Tuning a nanobody against a bacterial Rieske domain

The target is a bacterial Rieske domain-containing protein, possibly just one domain of it: MPEFVKVARTDDIPAGQARMVEVNGKEIALFNVGGSLHAIDNTCTHVGGPLCEGEIEGVEVTCPWHGAVFDVTTGQVLGPPAGQGVSRYNVRVDGLDIEVEV

The binder is a nanobody, numbered sequentially along its chain, and it starts as: QVQLQESGGGLVQAGGSLRLSCKASGITSRIKTMTWYRQAPGKERELVALITRGGIIYTVDSVKGRFTISRDNVQNTVYLEMNNLKPEDTAVYYCNAWLRGTYDEYWGQGTQVTVSS

Predicted structure:
């Protein structure tokens, strides 16, 4: 049964930044895009590069290993060499806590 | 809008070298990634190499060590240096540009590379 789990505090992830969190053995990248929080798998579908370390431009993250591009709001792959998207997770803020539904 | 022009293709014997060029014009400041693809007869188009605005380079395993992608930002040109060419490298090579902030892709018309044994 999915449930929201506290993973970070709001001040842990300033606008324009990302952070990896681990929830139930899953590596999830949290992105703060203009004040909005978004969560996707941290693992690039190409060969496993860490998306939380990628360059963020708007809603796009570029994997630092080989340049695959993903939409952080949907998990959709936008550019090669990855050919598949990543999973997206619901995020909410409760007070100062960031929670992810897993 | 971006226009892409490939050049440098031709006929070469196995073991030879070619340098492909892709010159970009138009709104080139928005280009995020320049990519070389190729399509052999009867096969699907496949990625060969890419270079991002930030300098990340990827080259597929089948040509790694033989092909090198590079970029000249002053001339808005991307190159593919192809060494030790093999008959299986025979294909039409396409330049592709992907623009930041959109899903728009732009393609060149392609340049033929033919490697004879």
């Amino acid at each position: 049964m999915p449930e929201f789990v506290k993973v970070a505090r709001t001040d842990d992830i300033p606008a324009g930044q990302a952070r990896m969190v681990e929830v139930n053995g899953k590596e999830i990248a949290l992105f703060n895009v203009g004040g909005s929080l978004h969560a996707i798998d941290n693992t690039c579908t190409h060969v496993g590069g860490p998306l939380c370390e990628g360059e963020i431009e708007g809603v796009e993250v570029t994997c630092p290993w080989h340049g695959a591009v993903f939409d952080v709001t949907t998990g959709q792959v936008l550019g090669p060499p990855a050919g598949q998207g990543v999973s997206r997770y619901n995020v909410r803020v409760d007070g100062l806590d960031i929670e992810v539904e897993v | 809008q971006v226009q892409l022009q490939e050049s440098g293709g031709g006929l070469v014997q196995a073991g030879g070298s070619l340098r492909l060029s892709c010159k970009a014009s138009g709104i080139t400041s928005r280009i995020k990634t320049m990519t070389w693809y190729r399509q052999a007869p009867g096969k699907e188009r496949e990625l060969v190499a890419l270079i991002t605005r930030g300098g990340i380079i990827y080259t597929v395993d089948s040509v790694k060590g033989r092909f090198t992608i590079s970029r000249d930002n002053v001339q808005n040109t991307v190159y593919l240096e192809m060494n030790n060419l093999k008959p299986e490298d025979t294909a039409v090579y396409y330049c592709n540009a992907w623009l930041r902030g959109t899903y728009d892709e732009y393609w060149g018309q392609g340049t033929q590379v033919t490697v004879s044994s």

Every structure and outcome here is a computed prediction, and none rests on a binding measurement.

We begin with G54Y in the binder's CDR2, and predicted binding is stronger. Glycine makes no steady contact, whereas tyrosine lies against target E55 and T62 and hydrogen-bonds to E57. The binder's T52 and Y103 gain contacts too. A ring with a hydroxyl plausibly suits this polar strand surface. This variant becomes our template, the best design so far, against which we compare the next swap.

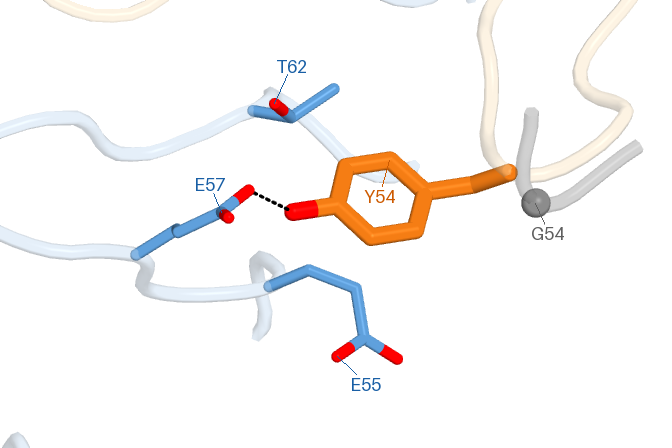
G54Y beside target E55, E57 and T62, with the old side chain gray, the new one orange and target residues blue. Only one of the repeated predictions is pictured each time, with dashes for its possible hydrogen bonds; a bond that most other predictions lack is treated as absent in the text.

L50N, also in CDR2, is predicted to be tolerated, with little change. Leucine rests on target P80 and P81. Asparagine keeps P80 and hydrogen-bonds to the backbone of target H66, perhaps trading a nonpolar contact for a comparable polar one. We keep leucine.

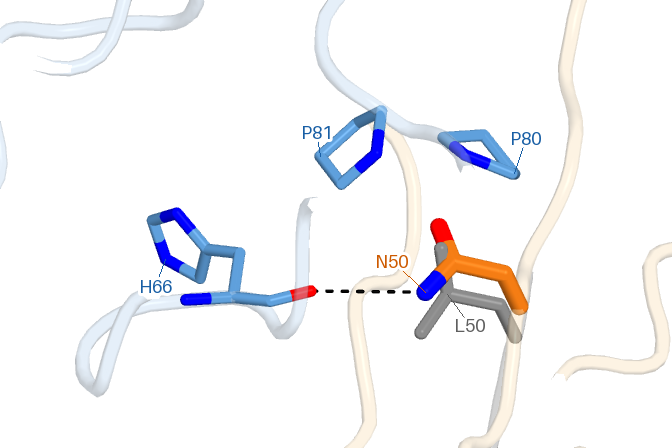
L50N with target H66, P80 and P81.

Pairing Y54F with Y58K in CDR2 is predicted to be severely damaging. The variant has no reliable docked structure, so we can only ask what it gives up. Binder position 54 loses the hydroxyl that can bond to target E57, and position 58 loses a ring nestled against target H46, H66 and P81. Either could matter.

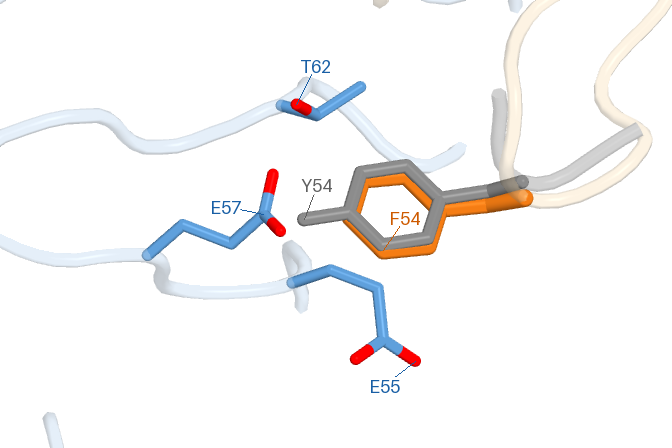
Y54F with target E55, E57 and T62.

Now we change CDR3 with G101V, T102F and Y103W, and predicted binding is far weaker. In the template, the backbone of binder G101 bonds to target E60, while T102 only grazes the surface. Binder Y103 hydrogen-bonds to target D71 and T74 and leans on Q76 and L78. Three larger side chains may crowd the loop, but with no trustworthy placement we cannot see how.

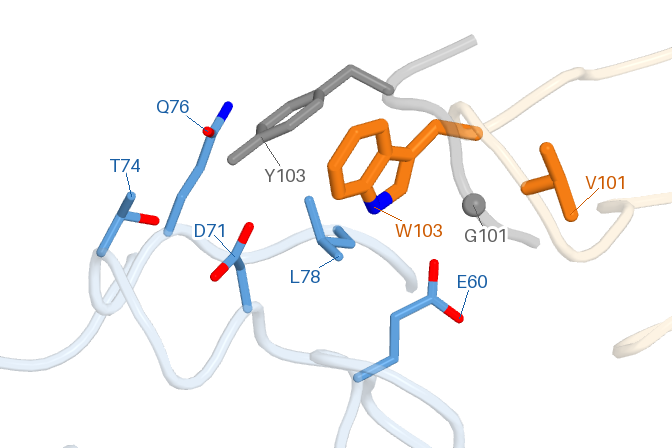
Y103W and G101V with target E60, D71, T74, Q76 and L78.

T33N in CDR1, together with Y54F, is predicted to diminish binding. Binder position 33 exchanges contact with target P80 for a hydrogen bond to the G67 backbone. F54 touches target E55 and E57, but loses T62 and the hydrogen bond. Binder I56 also slips off target G67. This variant still docks, which suggests Y58K contributed to the earlier collapse.

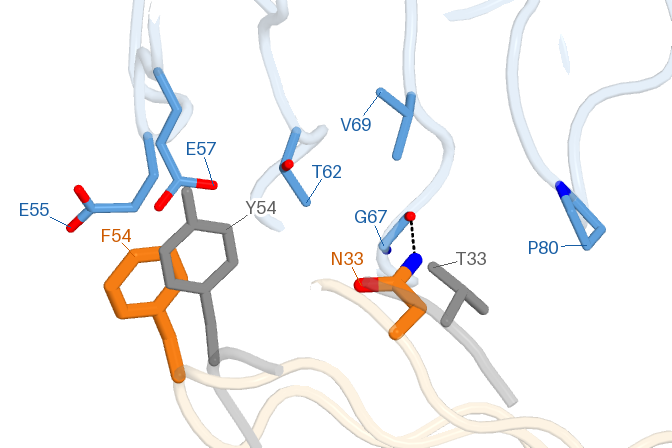
Y54F and T33N with target E55, E57, T62, G67, V69 and P80.

With K32Y in CDR1 and Y58Q, we expect a much weaker binder. The template's K32 forms a salt bridge with target E60, touches V69 and bonds to the L78 backbone. Tyrosine cannot supply that charge, and glutamine removes the binder's ring at 58. No convincing complex emerges, and we cannot separate the two losses.

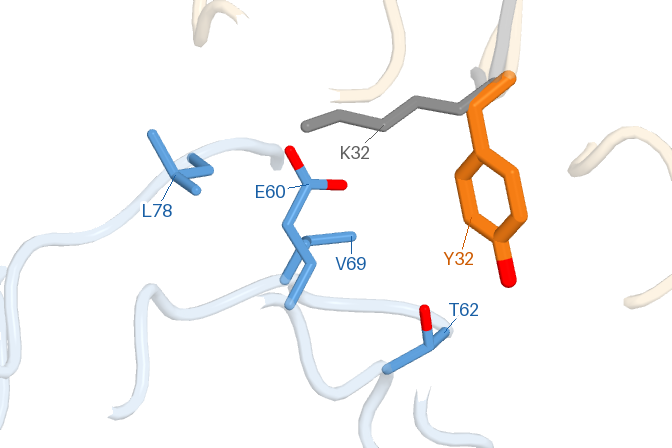
K32Y laid onto the template's pose, with target E60, T62, V69 and L78.

I56L in CDR2 plus R100Y in CDR3 is predicted to diminish binding sharply. Binder I56 fits against target P64, H66 and G67, and leucine moves its branch point. Binder R100 pairs with target E57, and tyrosine removes its charge. The variant's position on the target is too uncertain to read new contacts.

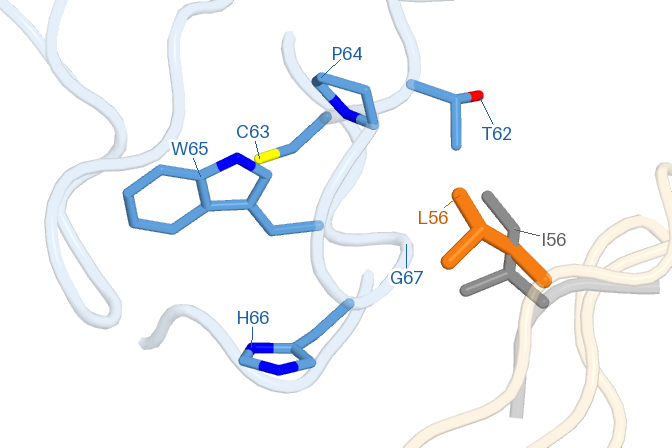
I56L with the target stretch from T62 to G67.

For Y54T with Y103L, predicted binding is weaker. The short threonine only brushes target E55, while leucine retains L78 but loses D71, T74 and Q76. Binder R53 gains a salt bridge to target E55, yet binder T52 and I56 both leave target G67. The new charge pair apparently cannot repay so much lost contact.

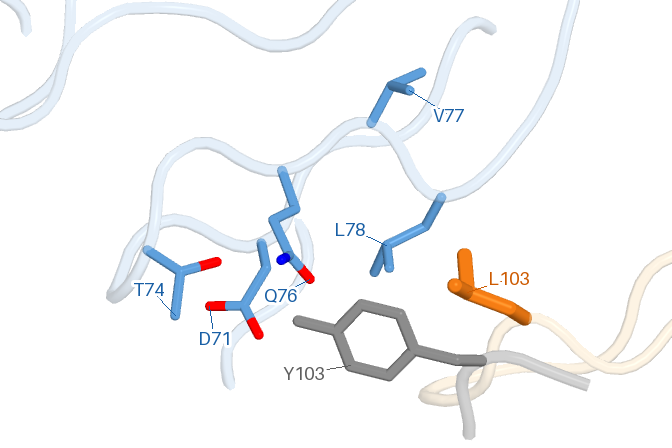
Y103L with target D71, T74, Q76, V77 and L78.

L50F and Y58S together are predicted to be highly damaging. Both binder positions face the target's P80 and P81 loop. Phenylalanine adds bulk there, while serine is probably too short to cover H46, H66 and P81. Docking is again unresolved, as in every variant so far that removes the ring at 58, though each carries another swap.

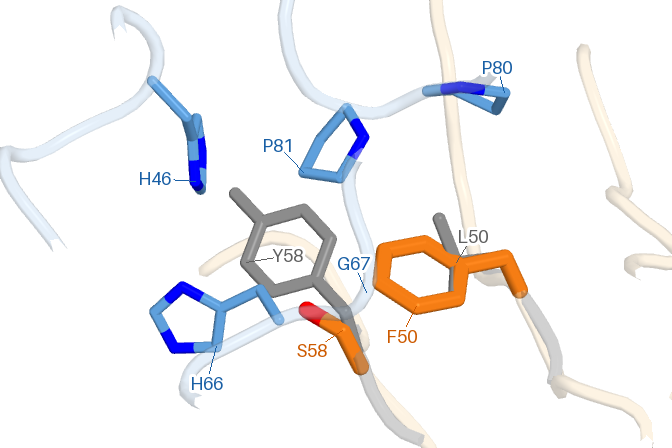
L50F and Y58S laid onto the template's pose, with target H46, H66, G67, P80 and P81.

Combining K32I and T35V in CDR1 with R100K gives what we expect to be a weaker binder. Binder K100 preserves the salt bridge to target E57, and V35 has only a light touch on P80, where threonine sat more firmly. Binder I32 loses both the salt bridge to target E60 and the bond to the L78 backbone, making it the likeliest cause, though it is not tested alone.

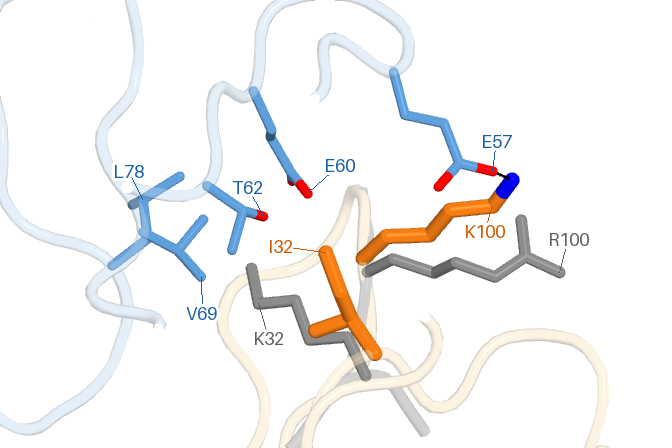
K32I and R100K with target E57, E60, T62, V69 and L78.

Next come L50I and, in CDR3, W98F, and predicted binding is much weaker. Binder W98 spreads across target L78, G79 and P80, and L50 continues that cover onto P81. A smaller ring and a differently branched neighbor could spoil the fit, but there is no dependable structure to show it.

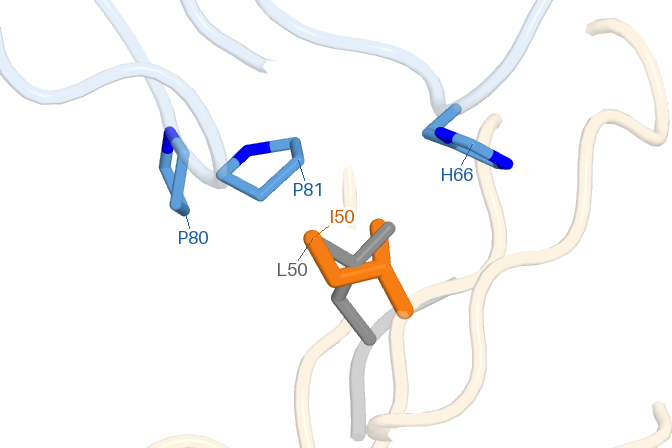
L50I with target H66, P80 and P81.

R100Y on its own is predicted to be damaging. Tyrosine lies against target E57 and bonds to the G58 backbone, but the salt bridge is gone, and binder K32, T52 and Y103 each lose a contact. This acidic spot seems to prefer a positive partner. The drop is smaller than with I56L included, suggesting that swap adds its own cost.

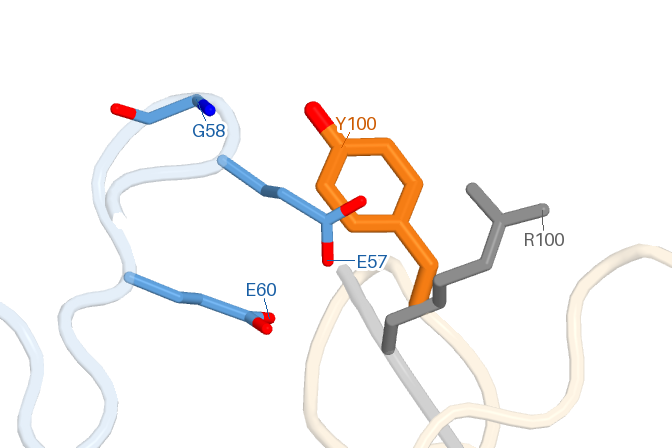
R100Y with target E57, G58 and E60.

Y58F with Y103N is predicted to be tolerated, leaving us about level. Phenylalanine keeps contact with target H46, H66 and P81, so the ring seems more important than its hydroxyl. Asparagine holds only target L78, which suggests the hydrogen bonds of binder Y103 are dispensable. The template stays.

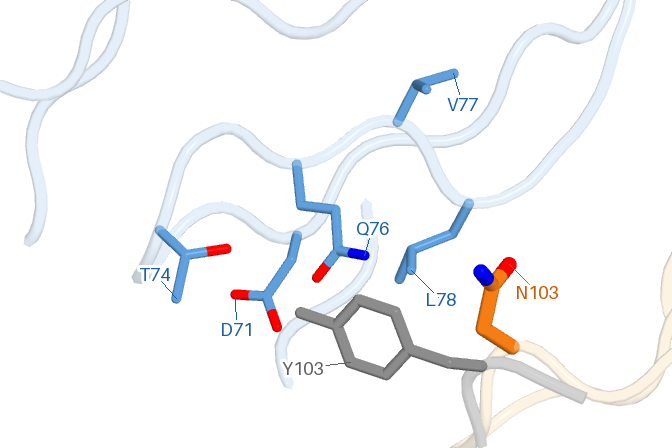
Y103N with target D71, T74, Q76, V77 and L78.

In CDR3, Y103R with E105Q is predicted to boost binding greatly. Arginine stays against target Q76 and L78 but drops the hydrogen bonds to D71 and T74. Binder position 105 makes no steady contact either way, and binder Y54 even loses its bond to target E57. The contacts do not explain the gain. Both swaps make the binder more positive, which may suit this acidic target. The pair enters the template.

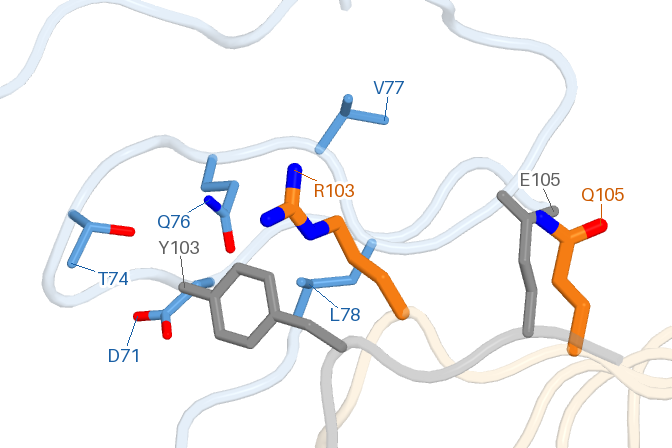
Y103R and E105Q with target D71, T74, Q76, V77 and L78.

From there, L50I with Y54I leaves predicted binding far weaker. Binder I50 touches target P81 as well as P80, and I54 keeps E55 and T62, so the contacts offer little explanation. Both variants containing L50I fare badly, as does every replacement of Y54, and we cannot assign the blame.

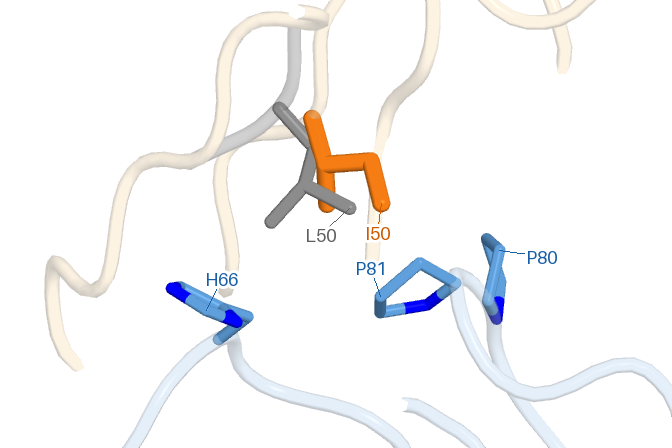
L50I with target H66, P80 and P81.

The CDR1 pair T33I and T35V is predicted to be advantageous. Binder T33 has no steady contact in this template, but isoleucine reaches target V69 and G79. Binder position 35 skims target P80 before and after, and framework L47 gains contact with that proline. Better cover of a nonpolar patch is a plausible reason. We carry both swaps forward.

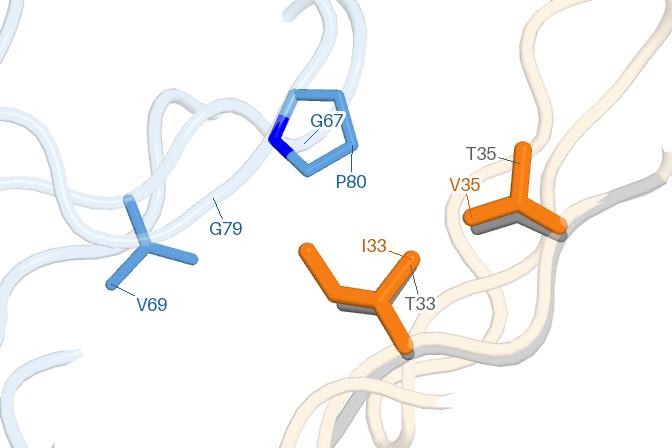
T33I and T35V with target G67, V69, G79 and P80.

With R53Q in CDR2, plus L99I and T102S in CDR3, we expect a stronger binder. Position 53 trades a salt bridge to target E57 for a hydrogen bond, and position 99 still has no steady contact. Binder S102 bonds through its backbone to target E60, which threonine only grazed. The smaller side chain may let the loop settle closer, though no swap is isolated. All three are kept.

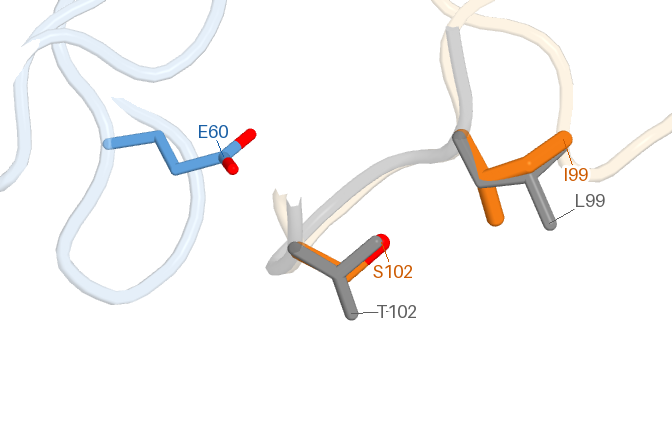
T102S and L99I with target E60.

That variant is our best overall, with a confidently modelled interface and far stronger predicted binding than the start. It carries T33I, T35V, R53Q, G54Y, L99I, T102S, Y103R and E105Q: QVQLQESGGGLVQAGGSLRLSCKASGITSRIKIMVWYRQAPGKERELVALITQYGIIYTVDSVKGRFTISRDNVQNTVYLEMNNLKPEDTAVYYCNAWIRGSRDQYWGQGTQVTVSS

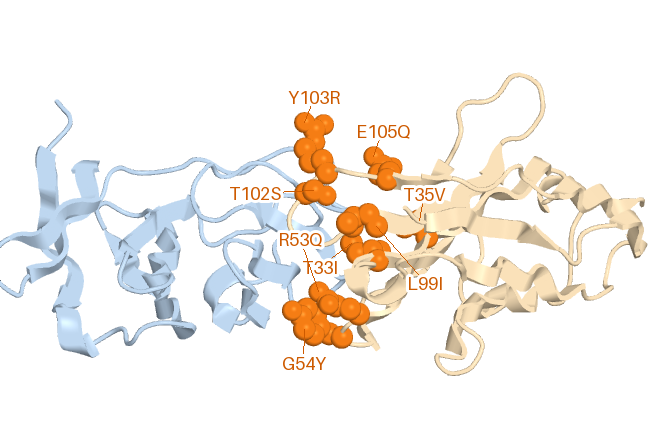
The final complex, with the target pale blue, the binder pale orange and side chains that differ from the start as orange spheres.

So what does this target want? At its acidic E57 and E60, the predictions favor positive side chains at binder 100 and 32, with small residues at 101 and 102 whose backbones bond to E60. Alongside, they favor tyrosine at binder 54 over target E55 and T62, while neutral glutamine serves at 53.

On the target's loops, they favor close nonpolar cover: isoleucine at binder 56 against P64, H66 and G67, tyrosine or phenylalanine at 58 against H46, H66 and P81, and tryptophan at 98 across L78 to P80. Binder L47, L50 and I33 complete that cover, with asparagine tolerated at 50. Arginine at binder 103, over target Q76 and L78, is favored together with a neutral 105.

The predictions argue against removing the charges at binder 32 and 100, losing the rings at 54 and 58, or enlarging 101 through 103 together. They also urge caution with mild-looking swaps at 50, 56 and 98. Most of these preferences come from combined swaps, so the evidence is firmest for Y54 and R100, each tested alone.